Researcher: The target is an archaeal hydrogenase formation chaperone of the HypC/HybG/HupF family: MCLAYPGKVVELKNKGAVALVDYGNQQREASNVLMHAKPGQWVLVQQKVIVQTLSKKEALESLDAWSEAAKEETKES

The starting nanobody, numbered sequentially along its chain, is: QVQLVESGGGLVQAGGSLRLSCAASGFTFPIYAAAWYRQAPGKEREWVAAILVAGGETKYADSVKGRFTISRDNAKNTVYLQMNSLKPEDTAVYYCYVYSDRDYWGQGTQVTVSA

Here is the predicted structure of the unmutated complex.
């Protein structure tokens, strides 16, 4: 499993069955029927379904890893 | 046109079994997930079971684990809920749900479990 970019649930729709997930620069809907994530929780989404929730610590570590990868790409050239 | 057609509900004695079906048709986008919900009179709609289409992963509410099984027939584009060891507290209207380009709900089918 490669690293997925974490998103944060900002809103629930349709009695919690759909979540609006915020990735910082965009928001996308995802099905919430598997994990039942709540607003404020960090999540991973695959094929439009929330498949995992993350603790805040796990999410921040993932975001730091993505940020470090971005610095590595721009630093080289 | 998108349609979800539910069937299999009815009246059954406690300890009995029912199999609910939800036939999906008219979808132009992939179905990503399917689920069953239920709503008893005077209560909020509650989640019962879900199945992830891509990997077949399933999850169940604690109240139905070991008694209910969600499954899917890809060839018939149909979702099932096998309900065993039914209890009076399982009495509710059961709703089929699928997520595709958006969420879709079935009309509901009544399940009544008598003591």
């Amino acid at each position: 499993m490669c690293l997925a970019y974490p998103g944060k649930v900002v809103e629930l729709k349709n009695k919690g069955a759909v979540a609006l997930v915020d990735y910082g620069n965009q928001q996308r809907e995802a099905s919430n029927v598997l994990m039942h994530a709540k607003p404020g929780q960090w999540v991973l989404v695959q094929q439009k379904v929330i498949v995992q929730t993350l603790s805040k610590k796990e999410a921040l570590e993932s975001l730091d890893a993505w940020s470090e990868a971005a610095k590595e790409e721009t630093k080289e050239s | 046109q998108v349609q979800l057609v539910e069937s299999g509900g009815g009246l059954v004695q406690a300890g009995g079994s029912l199999r609910l079906s939800c036939a999906a048709s008219g979808f132009t986008f992939p179905i990503y997930a399917a689920a069953w919900y239920r709503q008893a009179p005077g209560k909020e709609r509650e989640w019962v079971a879900a199945i992830l289409v891509a990997g077949g992963e399933t999850k169940y509410a604690d109240s139905v684990k070991g008694r209910f099984t969600i499954s899917r027939d890809n060839a018939k584009n149909t979702v099932y809920l096998q309900m065993n060891s039914l209890k009076p507290e399982d009495t509710a209207v059961y709703y089929c749900y699928v997520y595709s380009d958006r969420d879709y709900w079935g009309q509901g089918t009544q399940v009544t479990v008598s003591a």

Modeller: All structures and outcomes here are computed, not measured.

Researcher: What does the nanobody swap Ala33Val do?

Modeller: It is predicted to strengthen binding, and this mutant becomes the parent sequence. The starting design has no reliable placement on the target, whereas the new CDR1 valine nestles against the target's Val33 and Val49. Its branched side chain probably fills hydrophobic space that alanine leaves empty.

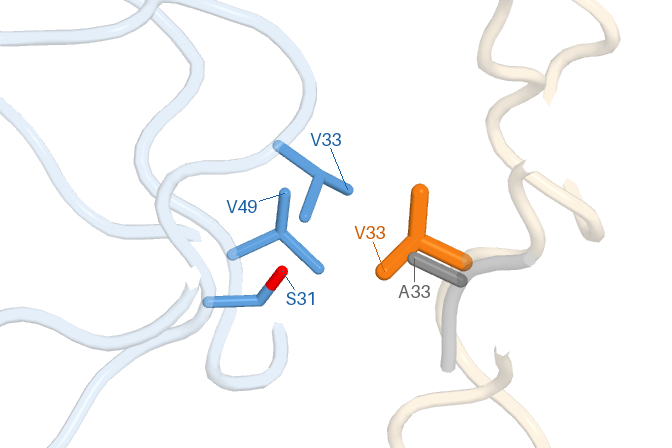
Ala33Val near target Ser31, Val33 and Val49, with the old side chain gray, the new one orange and target residues blue. The close-ups each come from a single predicted structure, whose polar contacts are dashed; the text follows the consensus of the predictions, so the two can differ.

Researcher: And Tyr32Ser + Ala54Asn + Tyr97Arg?

Modeller: Predicted binding weakens sharply, with no dependable docking. In the parent, CDR1's Tyr32 lies against target Gln47 and Lys48, CDR2's Ala54 grazes Gln47, and CDR3's Tyr97 meets target Ala17 and Val33. Putting a charge beside those last, nonpolar residues may be costly, but the swaps are not separated.

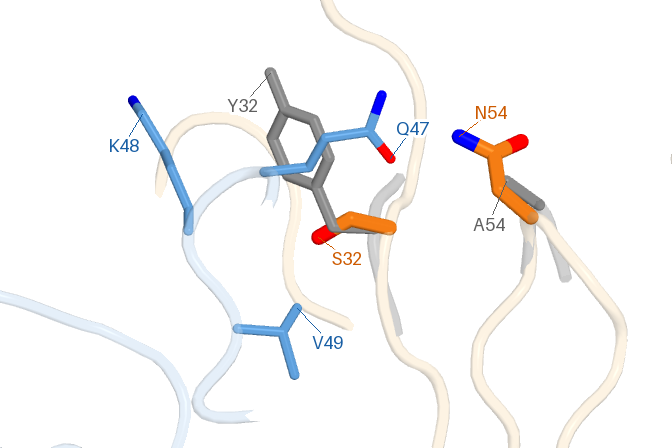
Tyr32Ser and Ala54Asn, overlaid on the parent's pose, near target Gln47, Lys48 and Val49.

Researcher: How does Ala50Leu + Asp103Glu fare?

Modeller: This pair is predicted to weaken binding greatly, and the placement becomes uncertain. CDR2's Ala50 sits against target Val33, where leucine may be too bulky. CDR3's Asp103 hydrogen-bonds to target Asn14 and touches Val18; glutamate keeps the charge but lengthens the reach. Either could be responsible.

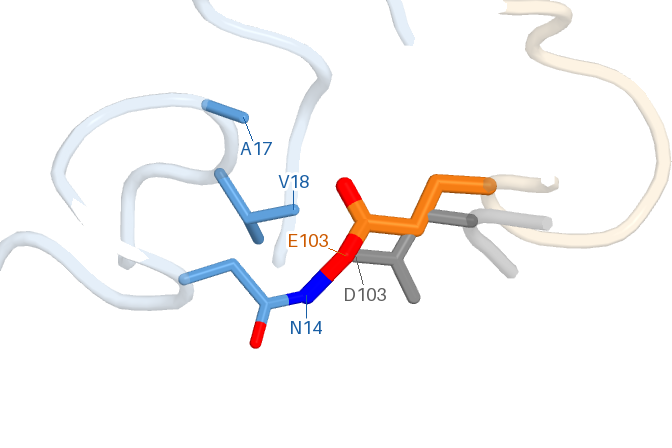
Asp103Glu near target Asn14, Ala17 and Val18.

Researcher: What about Phe29Ser?

Modeller: Predicted binding is essentially unchanged, so the parent stays. Neither side chain at this CDR1 position makes lasting contact with the target, which probably explains why the ring can go.

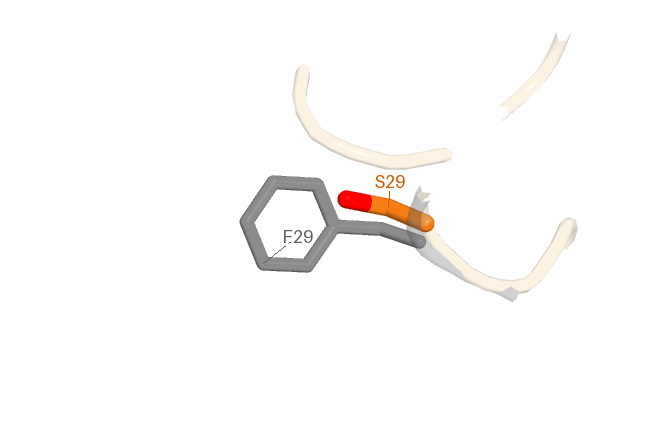
Phe29Ser, with no target residue close enough to draw.

Researcher: What happens with Leu52Tyr + Lys59Leu + Tyr99Leu?

Modeller: The mutant is predicted to weaken binding severely and has no convincing pose. In the parent's CDR2, Leu52 contacts target Val49 and Lys59 contacts target Leu34. CDR3's Tyr99 spreads across target Val18, Ser31 and Lys48, a span that leucine may be unable to cover, though all these sites change together.

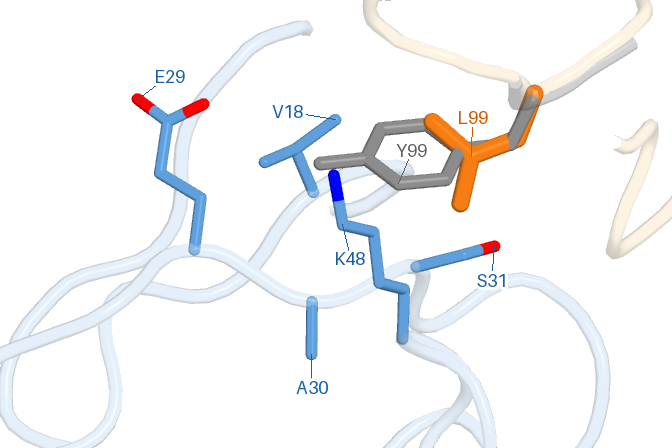
Tyr99Leu, overlaid on the parent's pose, near target Val18, Glu29, Ala30, Ser31 and Lys48.

Researcher: And Leu52Ile + Lys59Val + Tyr97Phe?

Modeller: Again predicted binding weakens greatly, without a settled pose. Isoleucine moves the branch point beside target Val49, valine shortens the reach toward target Leu34, and phenylalanine drops the hydroxyl from the ring beside target Ala17 and Val33. Staying hydrophobic may not suffice if the shape changes, but no single swap can be blamed.

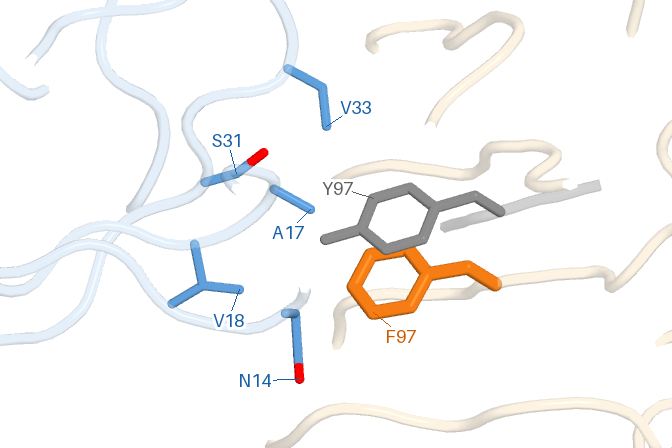
Tyr97Phe near target Asn14, Ala17, Val18, Ser31 and Val33.

Researcher: What comes of Tyr32Val + Ala50Val?

Modeller: A large weakening of binding is predicted, and the docking becomes unreliable. The ring against target Gln47 and Lys48 is gone, while the binder's position 50 grows beside target Val33. Both mutants that enlarge Ala50 fare badly, hinting at crowding, although each carries another swap.

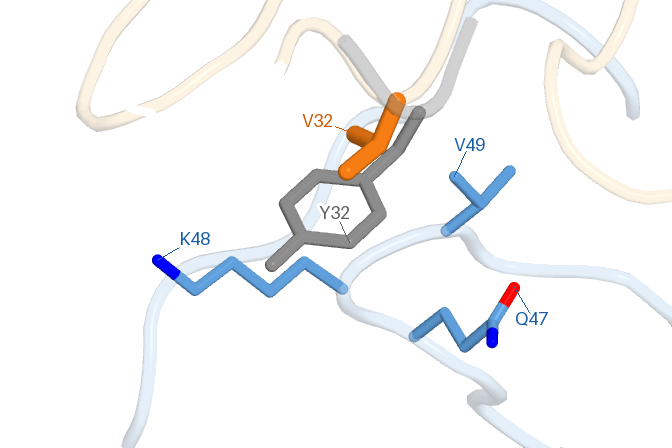
Tyr32Val near target Gln47, Lys48 and Val49.

Researcher: How about Tyr32Asn + Ala54Ile + Asp103Glu?

Modeller: Together they are predicted to strengthen binding, giving a new parent sequence. Asn32 gives up tyrosine's contact with target Lys48 but hydrogen-bonds to the backbone of target Gln47, which Ile54, like alanine, only brushes. Glu103 keeps the hydrogen bond to target Asn14 and the contact with Val18, and now also rests against Asn14.

Elsewhere, the binder's Arg45 gains a hydrogen bond to target Asn14, its Tyr97 gains them to target Ser31 and the Ala17 backbone, and its Tyr99 leaves target Val18. The richer polar network may explain the gain, which belongs to the set. Since Glu103 is tolerated here, Ala50Leu looks the likelier cause of the earlier loss.

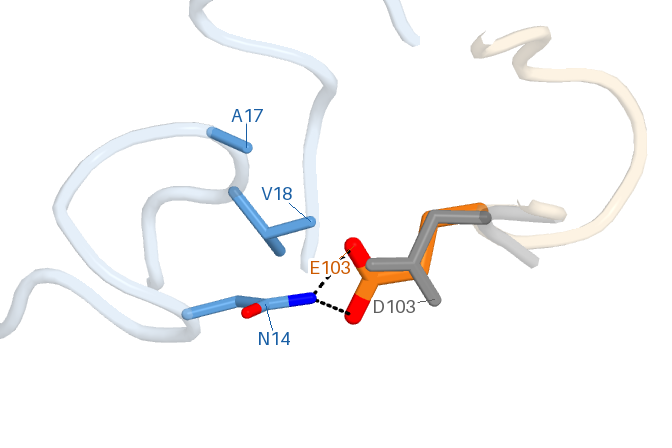
Asp103Glu near target Asn14, Ala17 and Val18.

Researcher: What does Ala34Met + Glu103Asp do?

Modeller: It is predicted to weaken binding markedly, leaving no trustworthy pose. Ala34 in CDR1 has no stable target contact, so methionine might act by disturbing the nanobody's own packing. Aspartate shortens the reach toward target Asn14 and Val18, but an earlier parent docks with it, so that alone is a doubtful explanation.

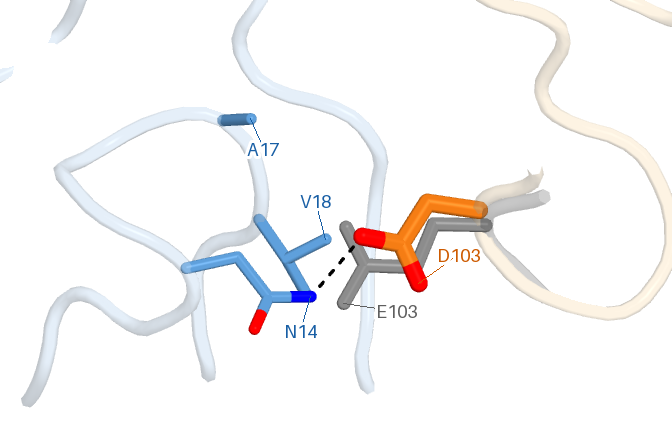
Glu103Asp near target Asn14, Ala17 and Val18.

Researcher: And Asn32Tyr + Tyr99Thr?

Modeller: Predicted binding weakens steeply, and the pose is uncertain. The swaps remove the amide that bonds to target Gln47's backbone and the ring now lying against target Ala30, Ser31 and Lys48. Tyr32 is compatible with docking in an earlier parent, so I suspect the small threonine more.

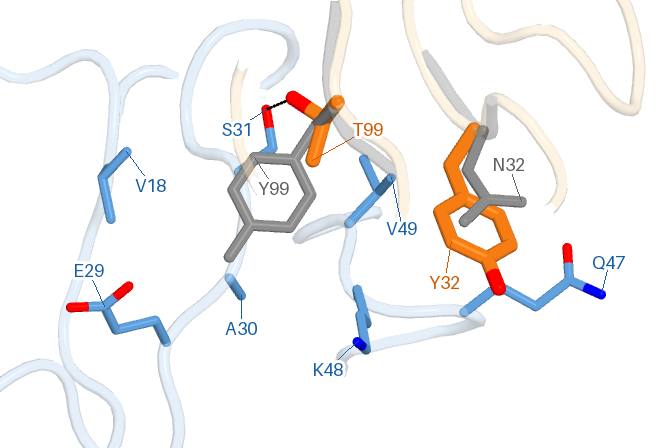
Tyr99Thr and Asn32Tyr near target Val18, Glu29, Ala30, Ser31, Gln47, Lys48 and Val49.

Researcher: What about Glu103His?

Modeller: This swap alone is predicted to weaken binding greatly, with no reliable placement. Glutamate hydrogen-bonds to target Asn14 and lies against Val18. Both acidic residues can make that bond, so histidine's mostly neutral ring probably lacks the geometry or charge the site favors.

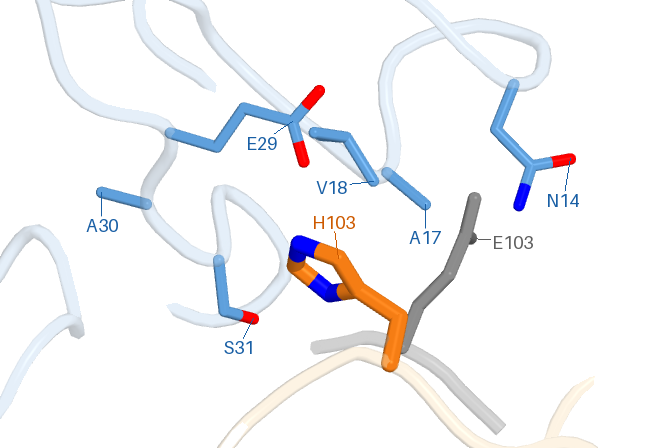
Glu103His near target Asn14, Ala17, Val18, Glu29, Ala30 and Ser31.

Researcher: How does Lys59Tyr + Asp101Asn turn out?

Modeller: Binding is predicted to weaken substantially, and no clear pose emerges. A stiff ring replaces the flexible lysine beside target Leu34. CDR3's Asp101 only skims target Lys48, but neutralizing it could remove a longer-range attraction. The effects cannot be told apart.

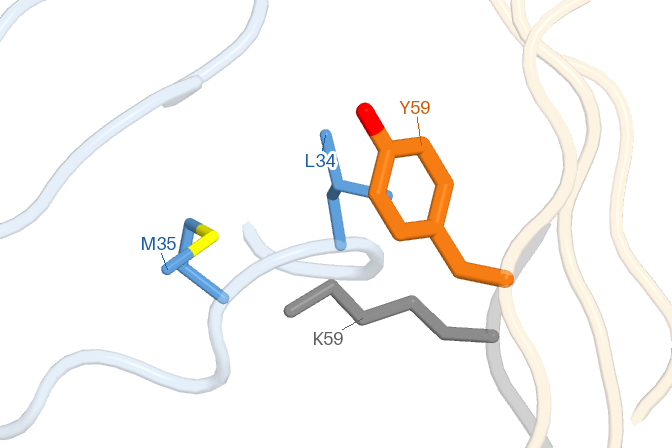
Lys59Tyr near target Leu34 and Met35.

Researcher: And Leu52Ile + Tyr97Ile + Tyr99Arg?

Modeller: These are predicted to weaken binding heavily, with the docking in doubt. Leu52 now fits against target Leu34, Val49 and Val51, a patch that isoleucine may match less well. Ile97 cannot make tyrosine's side-chain hydrogen bonds to target Ala17 and Ser31, and Arg99 would bring a positive charge near target Lys48. Any of these might contribute.

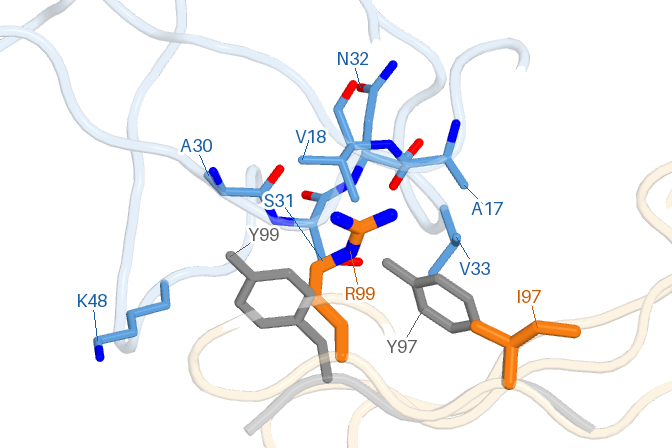
Tyr99Arg and Tyr97Ile, overlaid on the parent's pose, near target Ala17, Val18, Ala30, Ser31, Asn32, Val33 and Lys48.

Researcher: What happens with Val33Leu + Ile54Leu + Asp101Phe?

Modeller: The prediction is much weaker binding and no dependable pose. Leucine may overfill the space that the binder's Val33 occupies against target Val33 and Val49. Phenylalanine trades a negative charge for bulk near target Lys48, while Ile54 has only a glancing contact with target Gln47 to lose.

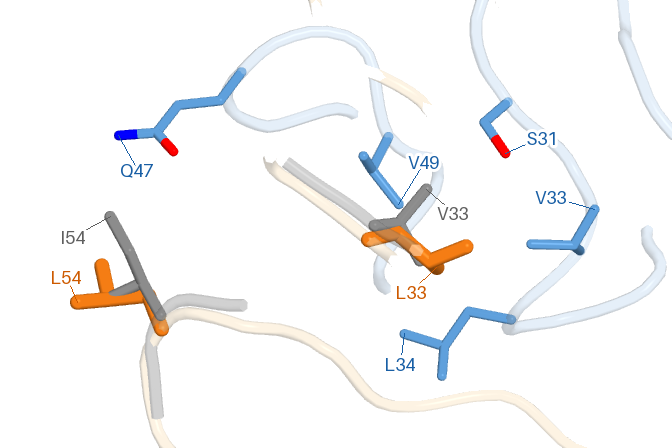
Val33Leu and Ile54Leu near target Ser31, Val33, Leu34, Gln47 and Val49.

Researcher: And Ile54Leu by itself?

Modeller: It leaves predicted binding about the same, and the parent keeps Ile54. Either side chain just grazes target Gln47. That points to Val33Leu, Asp101Phe or both as the source of the previous loss.

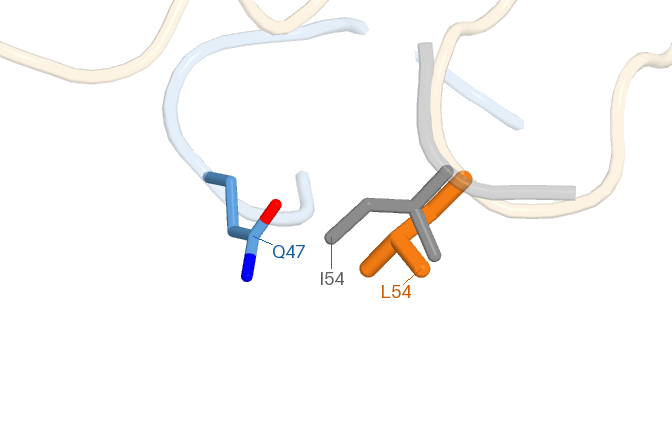
Ile54Leu near target Gln47.

Researcher: What about Ala35Ile + Ile54Arg?

Modeller: The pair is predicted to weaken binding drastically, leaving the placement unresolved. Ala35 in CDR1 already touches target Val33, so isoleucine may not fit. Arginine adds length and charge at the margin near target Gln47, and its share is unknown.

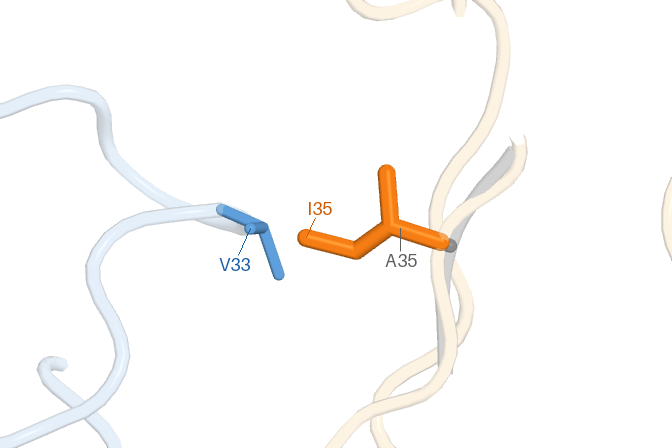
Ala35Ile, overlaid on the parent's pose, near target Val33.

Researcher: How does Glu57Leu + Tyr97Thr fare?

Modeller: This mutant is predicted to strengthen binding and becomes the parent sequence. CDR2's Leu57 only brushes target Leu34, as glutamate does. Thr97 has no persistent target contact, giving up tyrosine's packing against target Ala17 and Val33 and its hydrogen bonds to Ala17 and Ser31. The contacts do not explain the gain. They do show that Tyr97 is dispensable in this combination, so its loss need not explain the earlier setbacks.

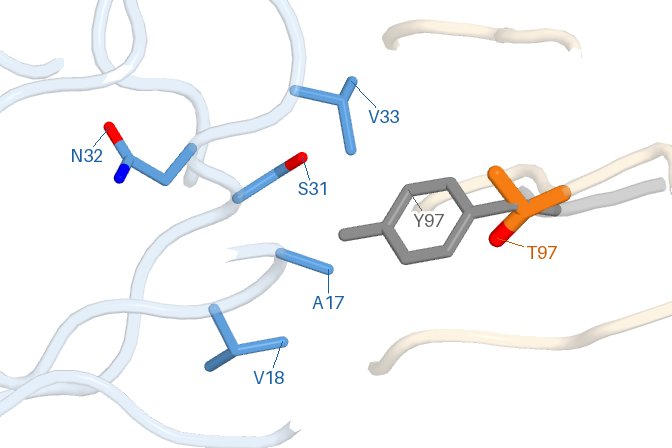
Tyr97Thr near target Ala17, Val18, Ser31, Asn32 and Val33.

Researcher: And Ala50Ile?

Modeller: On its own, it is predicted to weaken binding severely, with no credible pose. Ala50 lies against target Val33 and Leu34, apparently with room for little more than a methyl group. Crowding would also fit the leucine and valine mutants at this position.

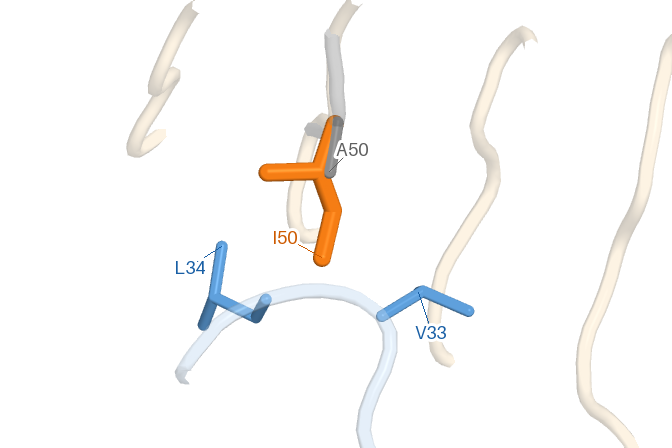
Ala50Ile, overlaid on the parent's pose, near target Val33 and Leu34.

Researcher: Which design is best overall?

Modeller: The one carrying Tyr32Asn + Ala33Val + Ala54Ile + Glu57Leu + Tyr97Thr + Asp103Glu. It is predicted to bind far more strongly than the start, with a confidently modelled interface: QVQLVESGGGLVQAGGSLRLSCAASGFTFPINVAAWYRQAPGKEREWVAAILVIGGLTKYADSVKGRFTISRDNAKNTVYLQMNSLKPEDTAVYYCTVYSDREYWGQGTQVTVSA

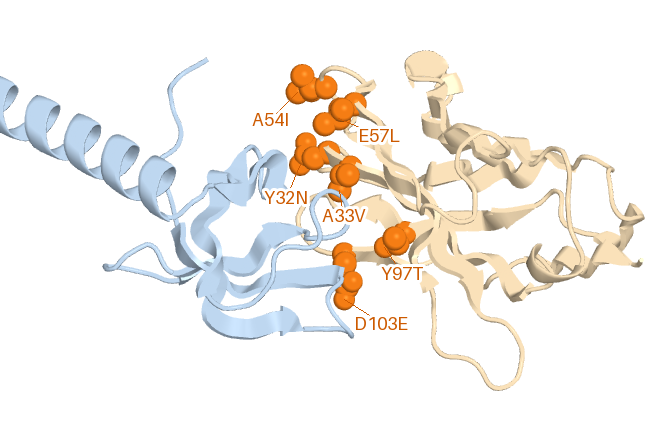
The final complex, with the target pale blue, the binder pale orange and side chains differing from the start as orange spheres.

Researcher: What does this target want from a binder?

Modeller: The predictions favor closely fitted nonpolar side chains around the target's loop residues Val33 and Leu34 and strand residues Val49 and Val51. The binder supplies valine at 33, leucine at 52 and small alanines at 35 and 50. Its framework helps too: Tyr37 meets target Val33, while Trp47 hydrogen-bonds to that residue's backbone and rests against target His36. The binder's long Lys59 lies along target Leu34 and Met35.

Around this core, the predictions favor polar partners: Asn32 for target Gln47's backbone, and Arg45 and an acidic residue at 103 for target Asn14. The binder's Tyr99 covers target Ala30, Ser31 and Lys48, and the backbone of its Asp101 hydrogen-bonds to that lysine.

The clearest things to avoid are extra bulk at binder position 50 and histidine at 103. Enlarging Val33 or Ala35, or replacing Leu52, Lys59, Tyr99 or Asp101, also looks risky, though that evidence comes only from combined swaps. Binder positions 29 and 54 tolerate some change, and 97 need not touch the target.